# Substitutions in a nanobody designed against a DOPA 4,5-dioxygenase family protein

Target, a DOPA 4,5-dioxygenase family protein from Pseudomonadota: MPRRPENIYPRYHAHVYFGPATVEQARALRELAMVELASAASIGRFHEKLVGPHPHWSFQMAFGAESFEQVIGWLETKRAGLDVLVHGETGDDYADHTAHAMWLGNDAPLDLSGFTPKNA

Starting nanobody, numbered sequentially along the chain: QVKLQQSGGGLVQPGGSLRLSCAASESIDDNILLGWYRQAPGNQRELVATIEGEDVTIYADSVKGRFTISRDNAKNTVYLQMNNLEPGDTAVYYCNLLDLNARKPGPMYWGQGTQVTVSS

Structure prediction before any mutation:
């Protein structure tokens, strides 16, 4: 079972994953987030390409611990089967995408080649 | 599969009103996100209004105060009441259904499109 989101970090990114077959669903979800979560999260650009460590197309949501319950609860009710990576923002990018990674739905292998483990 | 059948639309003068209807082929429960989108020539499809559950509504800024989304669960139908229409409202309007209970991501269900033309 993939690790589920827990509110134990000071800040978070959530990455909503999609692809060519789900692009319209993800676009609608992002439009809703920009209205309903305007005060709780910063909503990133809509990427119809692979960026960073993500193995799927995605858009980002950035939020703090004070908004965690609101954002995660919203995603649980609205994602409608889309998988979401939720990770802590602790200053250690490798750990943030491994030990601090949490999931709504199915997990996915991340491309960690751009990160350097600090405690290898 | 849910089929969405649209009706309403047409040619109207500025300041006029139209009501769009969209009937679903199956029962609509409360965990369904229903919406209206529009697409003018040369533009991407954009959100106009959504309704979730009984009364949670969202409107694009450009239509607030002029358009009203509503639903009638007994008739499995969603409506868009459009008042004080402007030439900028000219577009093909699409109704849309997202099943928020979906366990796997998939395409959203779309109506066939209804032309609305606002011209003097």
């Amino acid at each position: 079972m993939p690790r589920r989101p827990e509110n134990i970090y000071p800040r978070y990114h959530a990455h909503v994953y999609f692809g060519p077959a789900t692009v319209e669903q993800a676009r609608a979800l992002r439009e809703l987030a920009m209205v309903e979560l305007a005060s709780a999260a910063s909503i990133g650009r809509f990427h119809e390409k692979l960026v960073g460590p993500h193995p799927h197309w995605s858009f980002q949501m950035a939020f703090g611990a004070e908004s965690f319950e609101q954002v995660i609860g919203w995603l649980e009710t609205k994602r409608a089967g889309l998988d979401v990576l939720v990770h802590g923002e602790t200053g250690d990018d490798y750990a943030d995408h491994t030990a601090h990674a949490m999931w709504l739905g199915n997990d996915a292998p991340l491309d960690l080649s751009g990160f350097t483990p600090k405690n290898a | 599969q849910v089929k969405l059948q649209q009706s309403g639309g047409g040619l109207v003068q500025p300041g006029g009103s139209l009501r769009l209807s969209c009937a679903a082929s199956e029962s609509i429960d409360d965990n369904i996100l229903l919406g209206w989108y529009r697409q003018a020539p040369g533009n991407q499809r954009e959100l106009v209004a959504t309704i979730e559950g009984e009364d949670v509504t969202i409107y694009a800024d450009s239509v607030k105060g002029r358009f009203t989304i509503s639903r009638d669960n007994a008739k499995n139908t969603v409506y868009l009441q459009m008042n004080n229409l402007e030439p900028g409202d000219t577009a093909v309007y699409y109704c849309n259904l997202l099943d928020l209970n979906a366990r796997k991501p998939g395409p959203m269900y779309w109506g066939q499109g209804t032309q609305v033309t606002v011209s003097s």

All structures, and the effect of every substitution, were predicted by computation rather than measured.

## Trial 1: E52->A and K104->T

E52->A and K104->T improved predicted binding. In the binder's CDR2, E52 had formed a salt bridge with target K78 but lay close to the like charge of target E36. Alanine gave up the bridge and only grazed target L32 and E36, so relief of repulsion may have outweighed the loss. CDR3 position 104 stayed at the fringe of target A80 and G81, and its contribution could not be separated. Both substitutions entered the parent sequence.

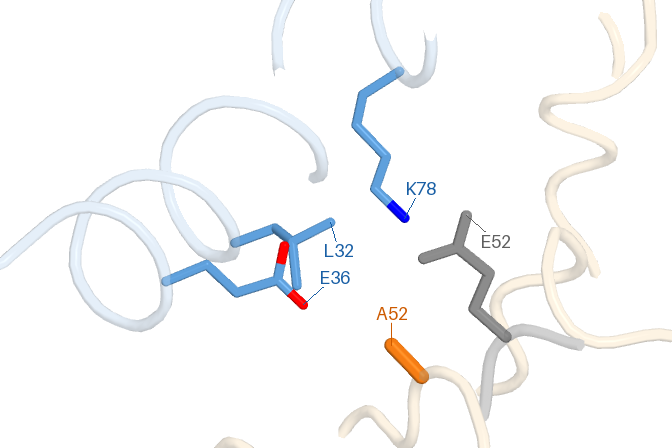
E52->A, with the old side chain in gray, the new one in orange, and target L32, E36 and K78 in blue. Dashes in these pictures mark polar contacts in a single prediction; only those that persist from model to model count as bonds in the text.

## Trial 2: V56->T, D99->V and R103->N

Computed binding went down sharply with V56->T, D99->V and R103->N. The original residues had made only slight contacts: CDR2 V56 with target L32, V35 and E36, and CDR3 D99 and R103 with target A80 and G81, respectively. The variant could not be placed reliably on the target, which these contacts did not explain. The parent sequence was kept.

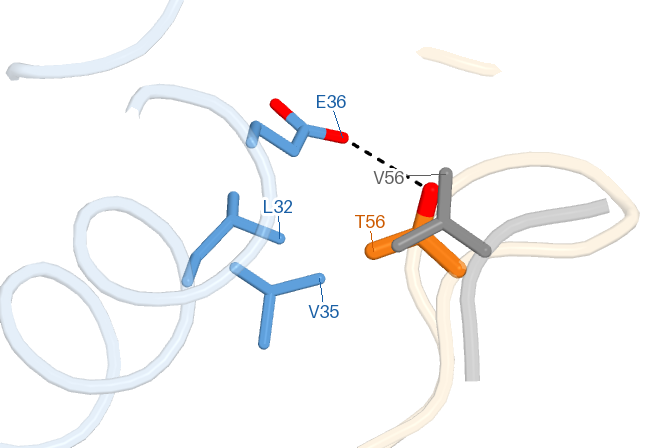
V56->T beside target L32, V35 and E36.

## Trial 3: I58->W, A102->S and P105->R

Together, I58->W, A102->S and P105->R greatly reduced predicted binding and were discarded. CDR2 I58 had rested against L32 and V35 on a target helix. In CDR3, P105 had lain against target G81, while A102 skimmed A80 and G81. No dependable complex emerged. Tryptophan may have been too bulky, or losing proline may have loosened the loop.

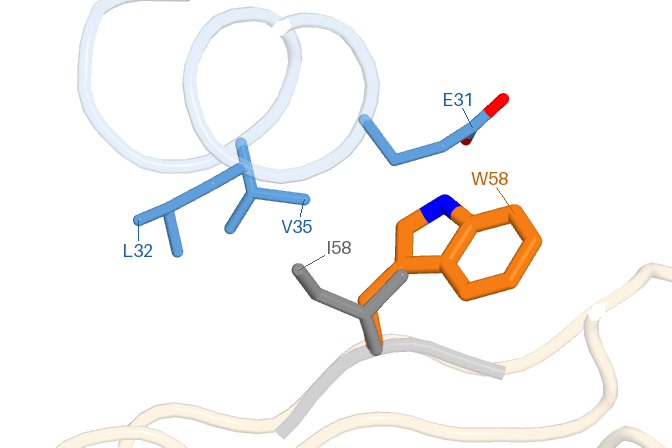
I58->W with target E31, L32 and V35.

## Trial 4: D99->F and L100->E

The CDR3 pair D99->F and L100->E sent computed binding far down. Binder L100 had packed against target K78, while D99 had scarcely reached target A80. Although glutamate can pair with lysine, it would remove nonpolar surface suited to the lysine's hydrocarbon stem. This explanation remained tentative because the variant's position was uncertain and two residues had changed. Neither substitution was retained.

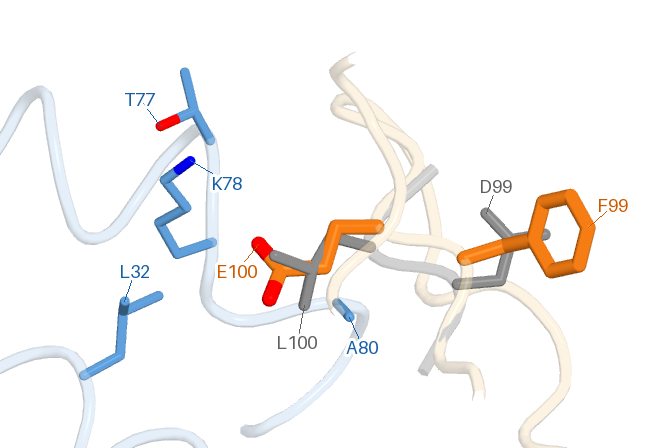
L100->E and D99->F with target L32, T77, K78 and A80.

## Trial 5: L33->D, D99->I and T104->Y

With L33->D, D99->I and T104->Y, predicted binding was greatly reduced, and the parent sequence stood. CDR1 L33 had made a hydrophobic contact with target L32, whereas the two CDR3 residues had been peripheral. A carboxylate against that leucine would plausibly be costly, but the variant gave no trustworthy arrangement in which to check this.

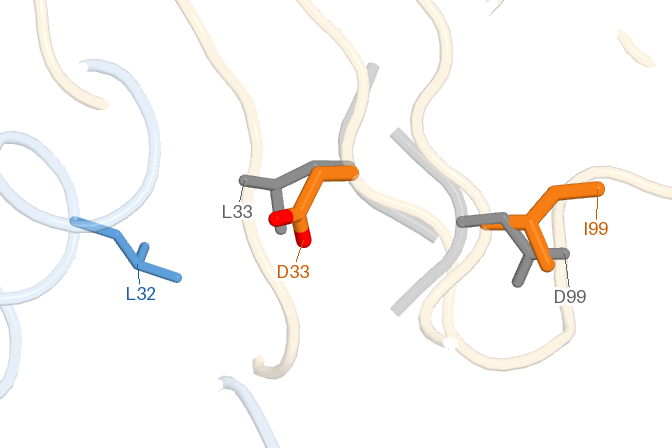
L33->D and D99->I with target L32.

## Trial 6: T104->E and P105->S

T104->E and P105->S lowered computed binding and were not kept. Binder position 104 brushed target A80 and G81 both before and after. At binder position 105, proline's packing against target G81 dwindled to a glancing contact with serine. Lost packing or a more flexible CDR3 could account for the decline, although the added negative charge could not be excluded.

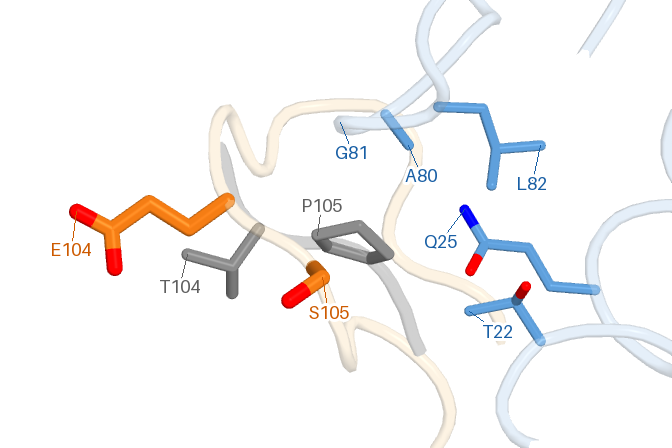
P105->S and T104->E near target T22, Q25, A80, G81 and L82.

## Trial 7: D29->S, A52->S and V56->T

Computed binding went up with D29->S, A52->S and V56->T. Where binder V56 had only grazed the helix, threonine packed against target L32, V35 and E36 and hydrogen-bonded to E36. Threonine resembles valine in shape but carries a hydroxyl, which may suit a nonpolar patch bordered by an acid. Binder position 52 remained marginal, and position 29 made no persistent contact in either form.

Elsewhere, binder L33 gained packing against target A28, and binder E54 formed a salt bridge with target K78 while approaching the like charge of E36. T56 offered the most direct explanation but was not tested alone. All three substitutions joined the parent sequence.

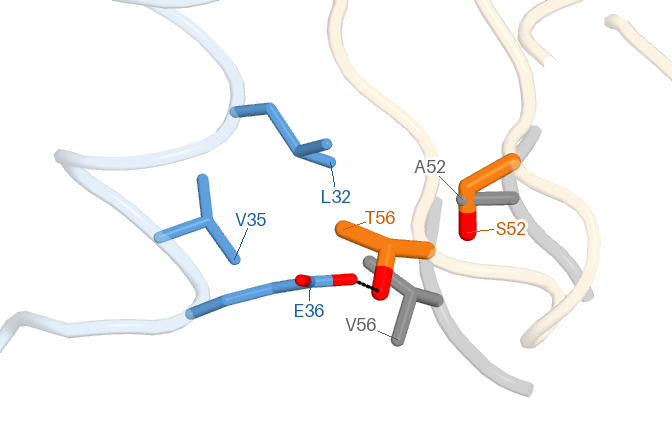
V56->T and A52->S beside target L32, V35 and E36.

## Trial 8: P105->V and M108->L

Predicted binding was reduced by P105->V and M108->L. Binder P105 had contacted target G81, and M108 had lain against target E24 and Q25. The nanobody now docked differently, with V105 against target A28, L29, L32 and K78, and L108 against R27 and A28. The new hydrophobic contacts apparently did not compensate for leaving the earlier arrangement, and the parent sequence was retained.

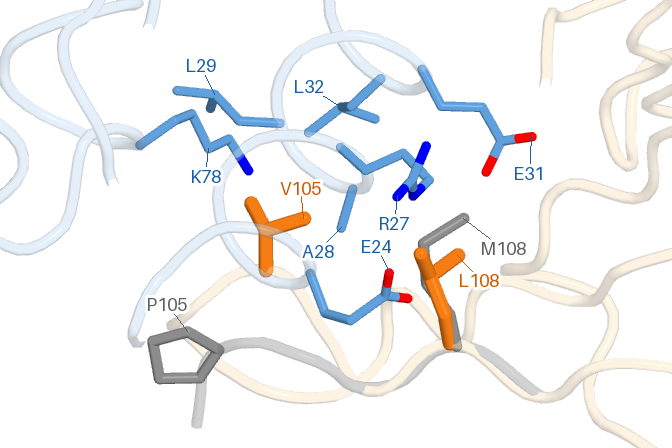
P105->V and M108->L with target E24, R27, A28, L29, L32 and K78.

## Trial 9: D99->V

On its own, D99->V greatly improved predicted binding. Both residues made only slight contact with target A80, so direct packing did not explain the gain. Elsewhere, binder L100 gained a backbone-to-backbone hydrogen bond with target A80, binder S52 a hydrogen bond to target E36, and framework R45 a salt bridge with target E24. Binder N31 lost its hydrogen bonds to target K78 and the T77 backbone.

Valine favors an extended backbone and may have aligned CDR3 with the target loop. It was carried into the parent sequence. In hindsight, the loss in trial 2 probably reflected R103->N or the different sequence background.

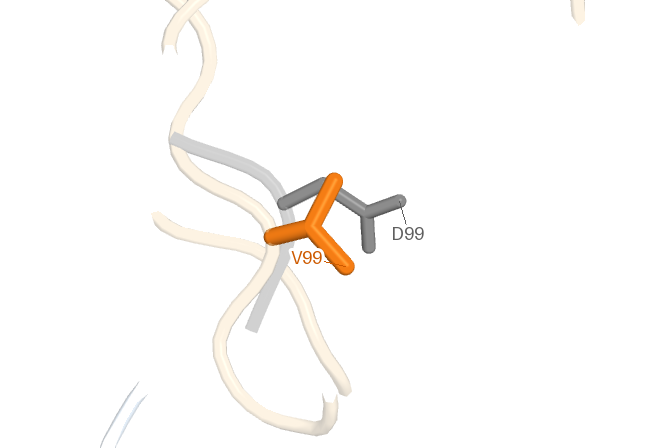
D99->V in the binder, with no target residue near enough to be drawn.

## Trial 10: T56->I and P105->S

After T56->I and P105->S, computed binding fell steeply, and neither was adopted. Isoleucine lacked the hydroxyl suited to binder T56's hydrogen bond with target E36, and serine removed the proline ring that now rested on target T22. Either loss could have mattered, but the variant had no credible docked structure to distinguish them.

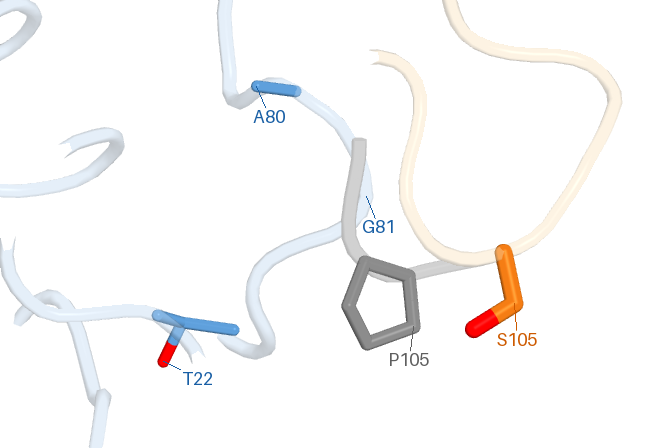
P105->S near target T22, A80 and G81.

## Trial 11: I58->F

I58->F left predicted binding essentially unchanged. Binder I58 had packed against target E31, L32 and V35, whereas phenylalanine kept only the E31 contact. The position therefore seemed to tolerate some variation in hydrophobic shape. The parent sequence kept isoleucine.

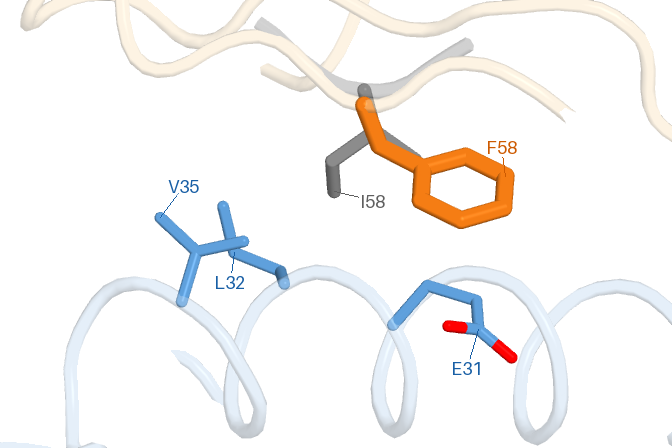
I58->F beside target E31, L32 and V35.

## Trial 12: L100->A

L100->A alone brought computed binding far down. Binder L100 had packed against target K78 and made a main-chain hydrogen bond with A80, but alanine merely grazed target T77. The backbone bond between binder A102 and target G81 also disappeared. New packing of binder I32 on target K78 and binder S52 on target L32 did not compensate. The leucine side chain probably anchored CDR3 so that its backbone could pair with the target loop, and it was retained.

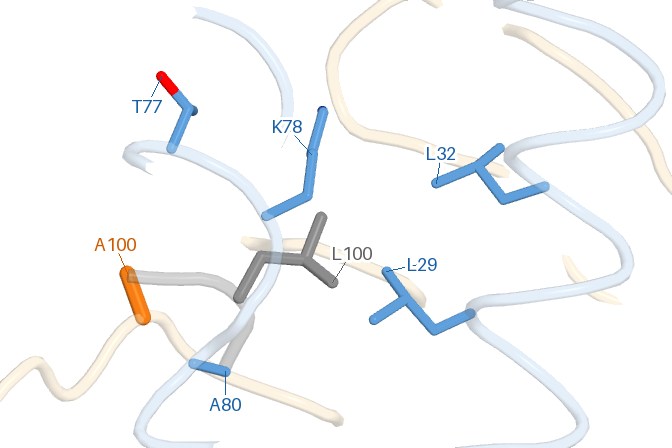
L100->A with target L29, L32, T77, K78 and A80.

## Trial 13: N31->G and N101->Q

N31->G and N101->Q strongly reduced predicted binding and were dropped. The two asparagines, in CDR1 and CDR3, had each made only faint contact with target T77. The variant's placement was unreliable, and the contacts did not account for so large an effect.

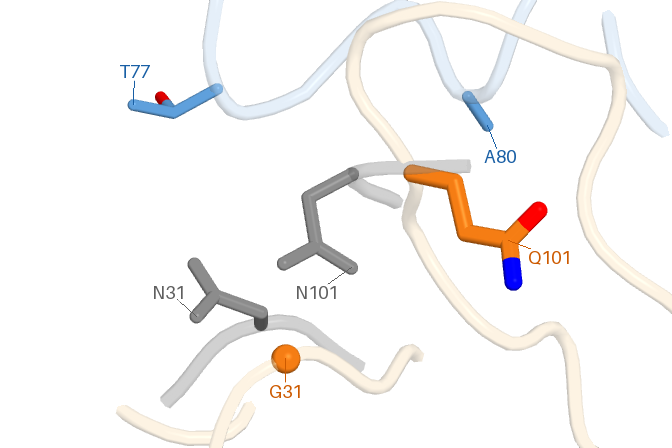
N101->Q and N31->G near target T77 and A80.

## Trial 14: T104->I, P105->V and M108->L

Combining T104->I, P105->V and M108->L caused a large fall in computed binding. The nanobody shifted, as in trial 8. Binder position 105 left target T22 for A28, L29, L32 and K78, and position 108 left target E24 and Q25 for R27 and A28. Position 104 lost its light contact with target A80 and G81. The recurrence suggested that P105, M108 or both helped set the docking geometry. The parent sequence was unchanged.

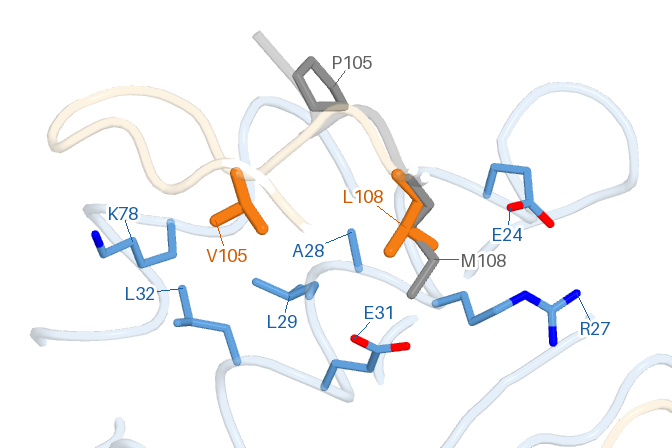
P105->V and M108->L among target E24, R27, A28, L29, L32 and K78.

## Trial 15: V99->D and P105->V

Computed binding went down with V99->D and P105->V, which were not carried forward. Binder position 99 lost its slight contact with target A80, and position 105 moved from target T22 to A28, L29 and K78 in an altered binding mode. Every variant containing V105 had docked differently, suggesting that this valine encouraged the shift, although restoring aspartate probably also contributed to the decline.

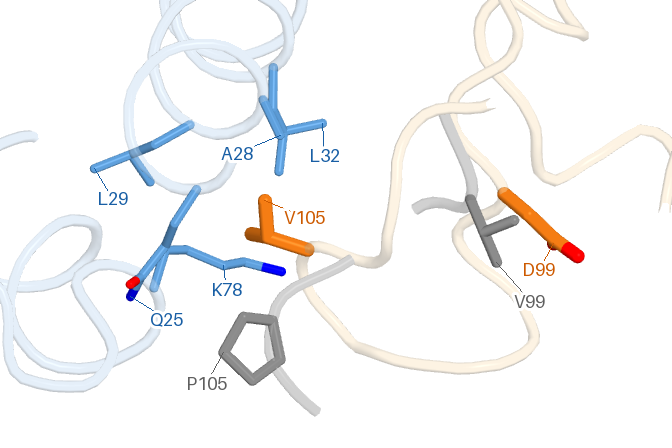
P105->V and V99->D with target Q25, A28, L29, L32 and K78.

## Trial 16: L100->Y and G106->V

Predicted binding was much reduced by L100->Y and G106->V. Both original binder residues had made backbone hydrogen bonds with target A80. L100 had also packed against target K78, and the G106 backbone had bonded to target Q25. Larger side chains may have disrupted this close fit, though no reliable complex was available to show it. The parent sequence was kept.

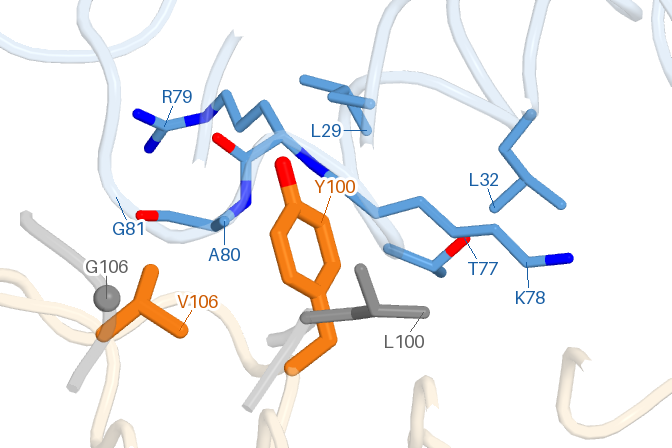
L100->Y and G106->V with target L29, L32 and T77 through G81.

## Trial 17: L98->V and T104->S

L98->V and T104->S drove computed binding down sharply and were set aside. Binder L98 had spanned target Q25 on the helix and A80 in the loop, while T104 had only skirted A80 and G81. Valine may have been too short to reach both surfaces, but the variant's orientation was unresolved and neither substitution was isolated.

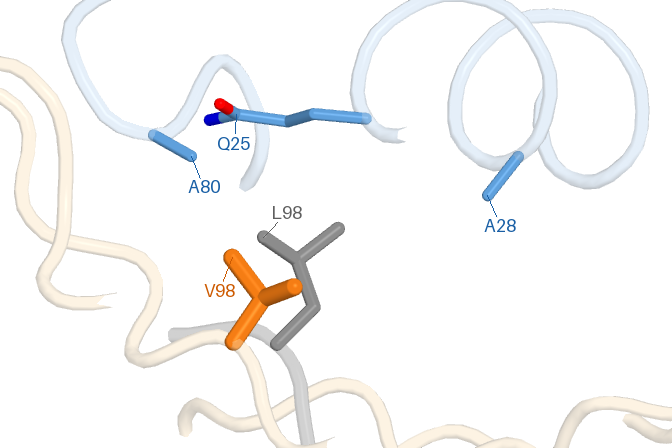
L98->V beside target Q25, A28 and A80.

## Trial 18: I58->L, L98->M and P105->I

With I58->L, L98->M and P105->I, predicted binding was greatly reduced. Binder I58 had contacted target E31, L32 and V35, L98 had contacted Q25 and A80, and P105 had contacted T22. All three replacements were hydrophobic, yet no convincing complex resulted, suggesting that side-chain shape or proline's rigidity mattered as well. None was kept.

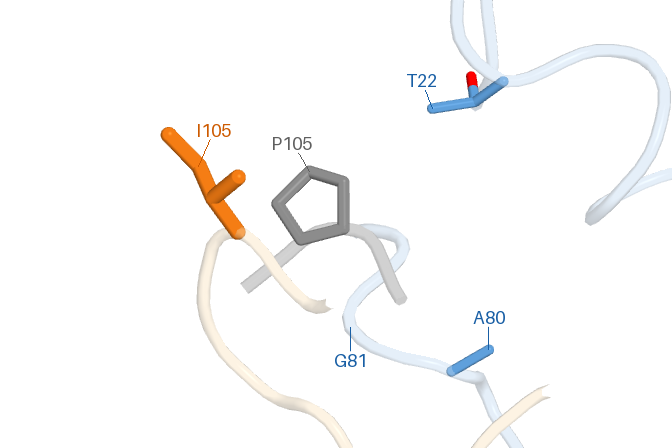
P105->I near target T22, A80 and G81.

## Trial 19: S52->E

Computed binding went far down with S52->E. Binder S52 had hydrogen-bonded to target E36, and the glutamate variant could not be positioned with any certainty. Repulsion from E36 was a likely cause, consistent with trial 1. The starting nanobody had accommodated E52, but binder E54 now lay near target E36 and paired with K78, perhaps leaving no place for another acid. Serine was retained.

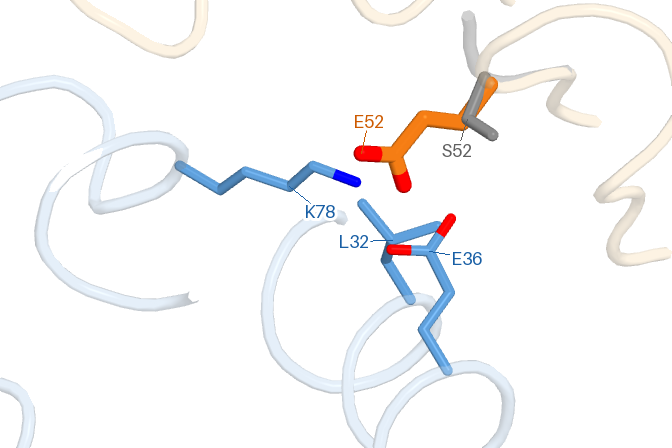
S52->E with target L32, E36 and K78.

## The final design and what the predictions favored

The best design came from trial 9 and had far better predicted binding than the start, with a confidently modelled interface. Its net substitutions were D29->S, E52->S, V56->T, D99->V and K104->T.

Final sequence: QVKLQQSGGGLVQPGGSLRLSCAASESISDNILLGWYRQAPGNQRELVATISGEDTTIYADSVKGRFTISRDNAKNTVYLQMNNLEPGDTAVYYCNLLVLNARTPGPMYWGQGTQVTVSS

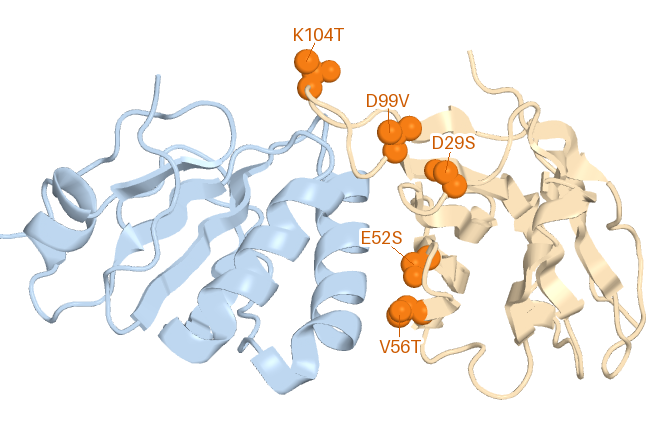
The whole final complex, with the target in pale blue, the binder in pale orange, and side chains that differ from the start as orange spheres.

The predictions favored a CDR3 whose backbone paired with target A80 and G81 through binder L100, A102 and G106. Single substitutions supported leucine over alanine at 100, against target K78, and valine over aspartate at 99, despite its minimal contact. Combined substitutions suggested, less firmly, keeping leucine at 98, proline at 105, glycine at 106 and methionine at 108.

Along the target helix, the favored design covered A28, L32 and V35 with hydrophobic binder residues L33 and I58, with phenylalanine tolerated at 58. The small hydroxyl residues S52 and T56 hydrogen-bonded to target E36. Salt bridges joined binder E54 to target K78 and binder R45 to target E24, against which framework W110 also packed.

The predictions most clearly disfavored glutamate at binder position 52 and truncation of L100. Every variant that replaced L33, L98 or P105 also had lower computed binding, although each carried other substitutions.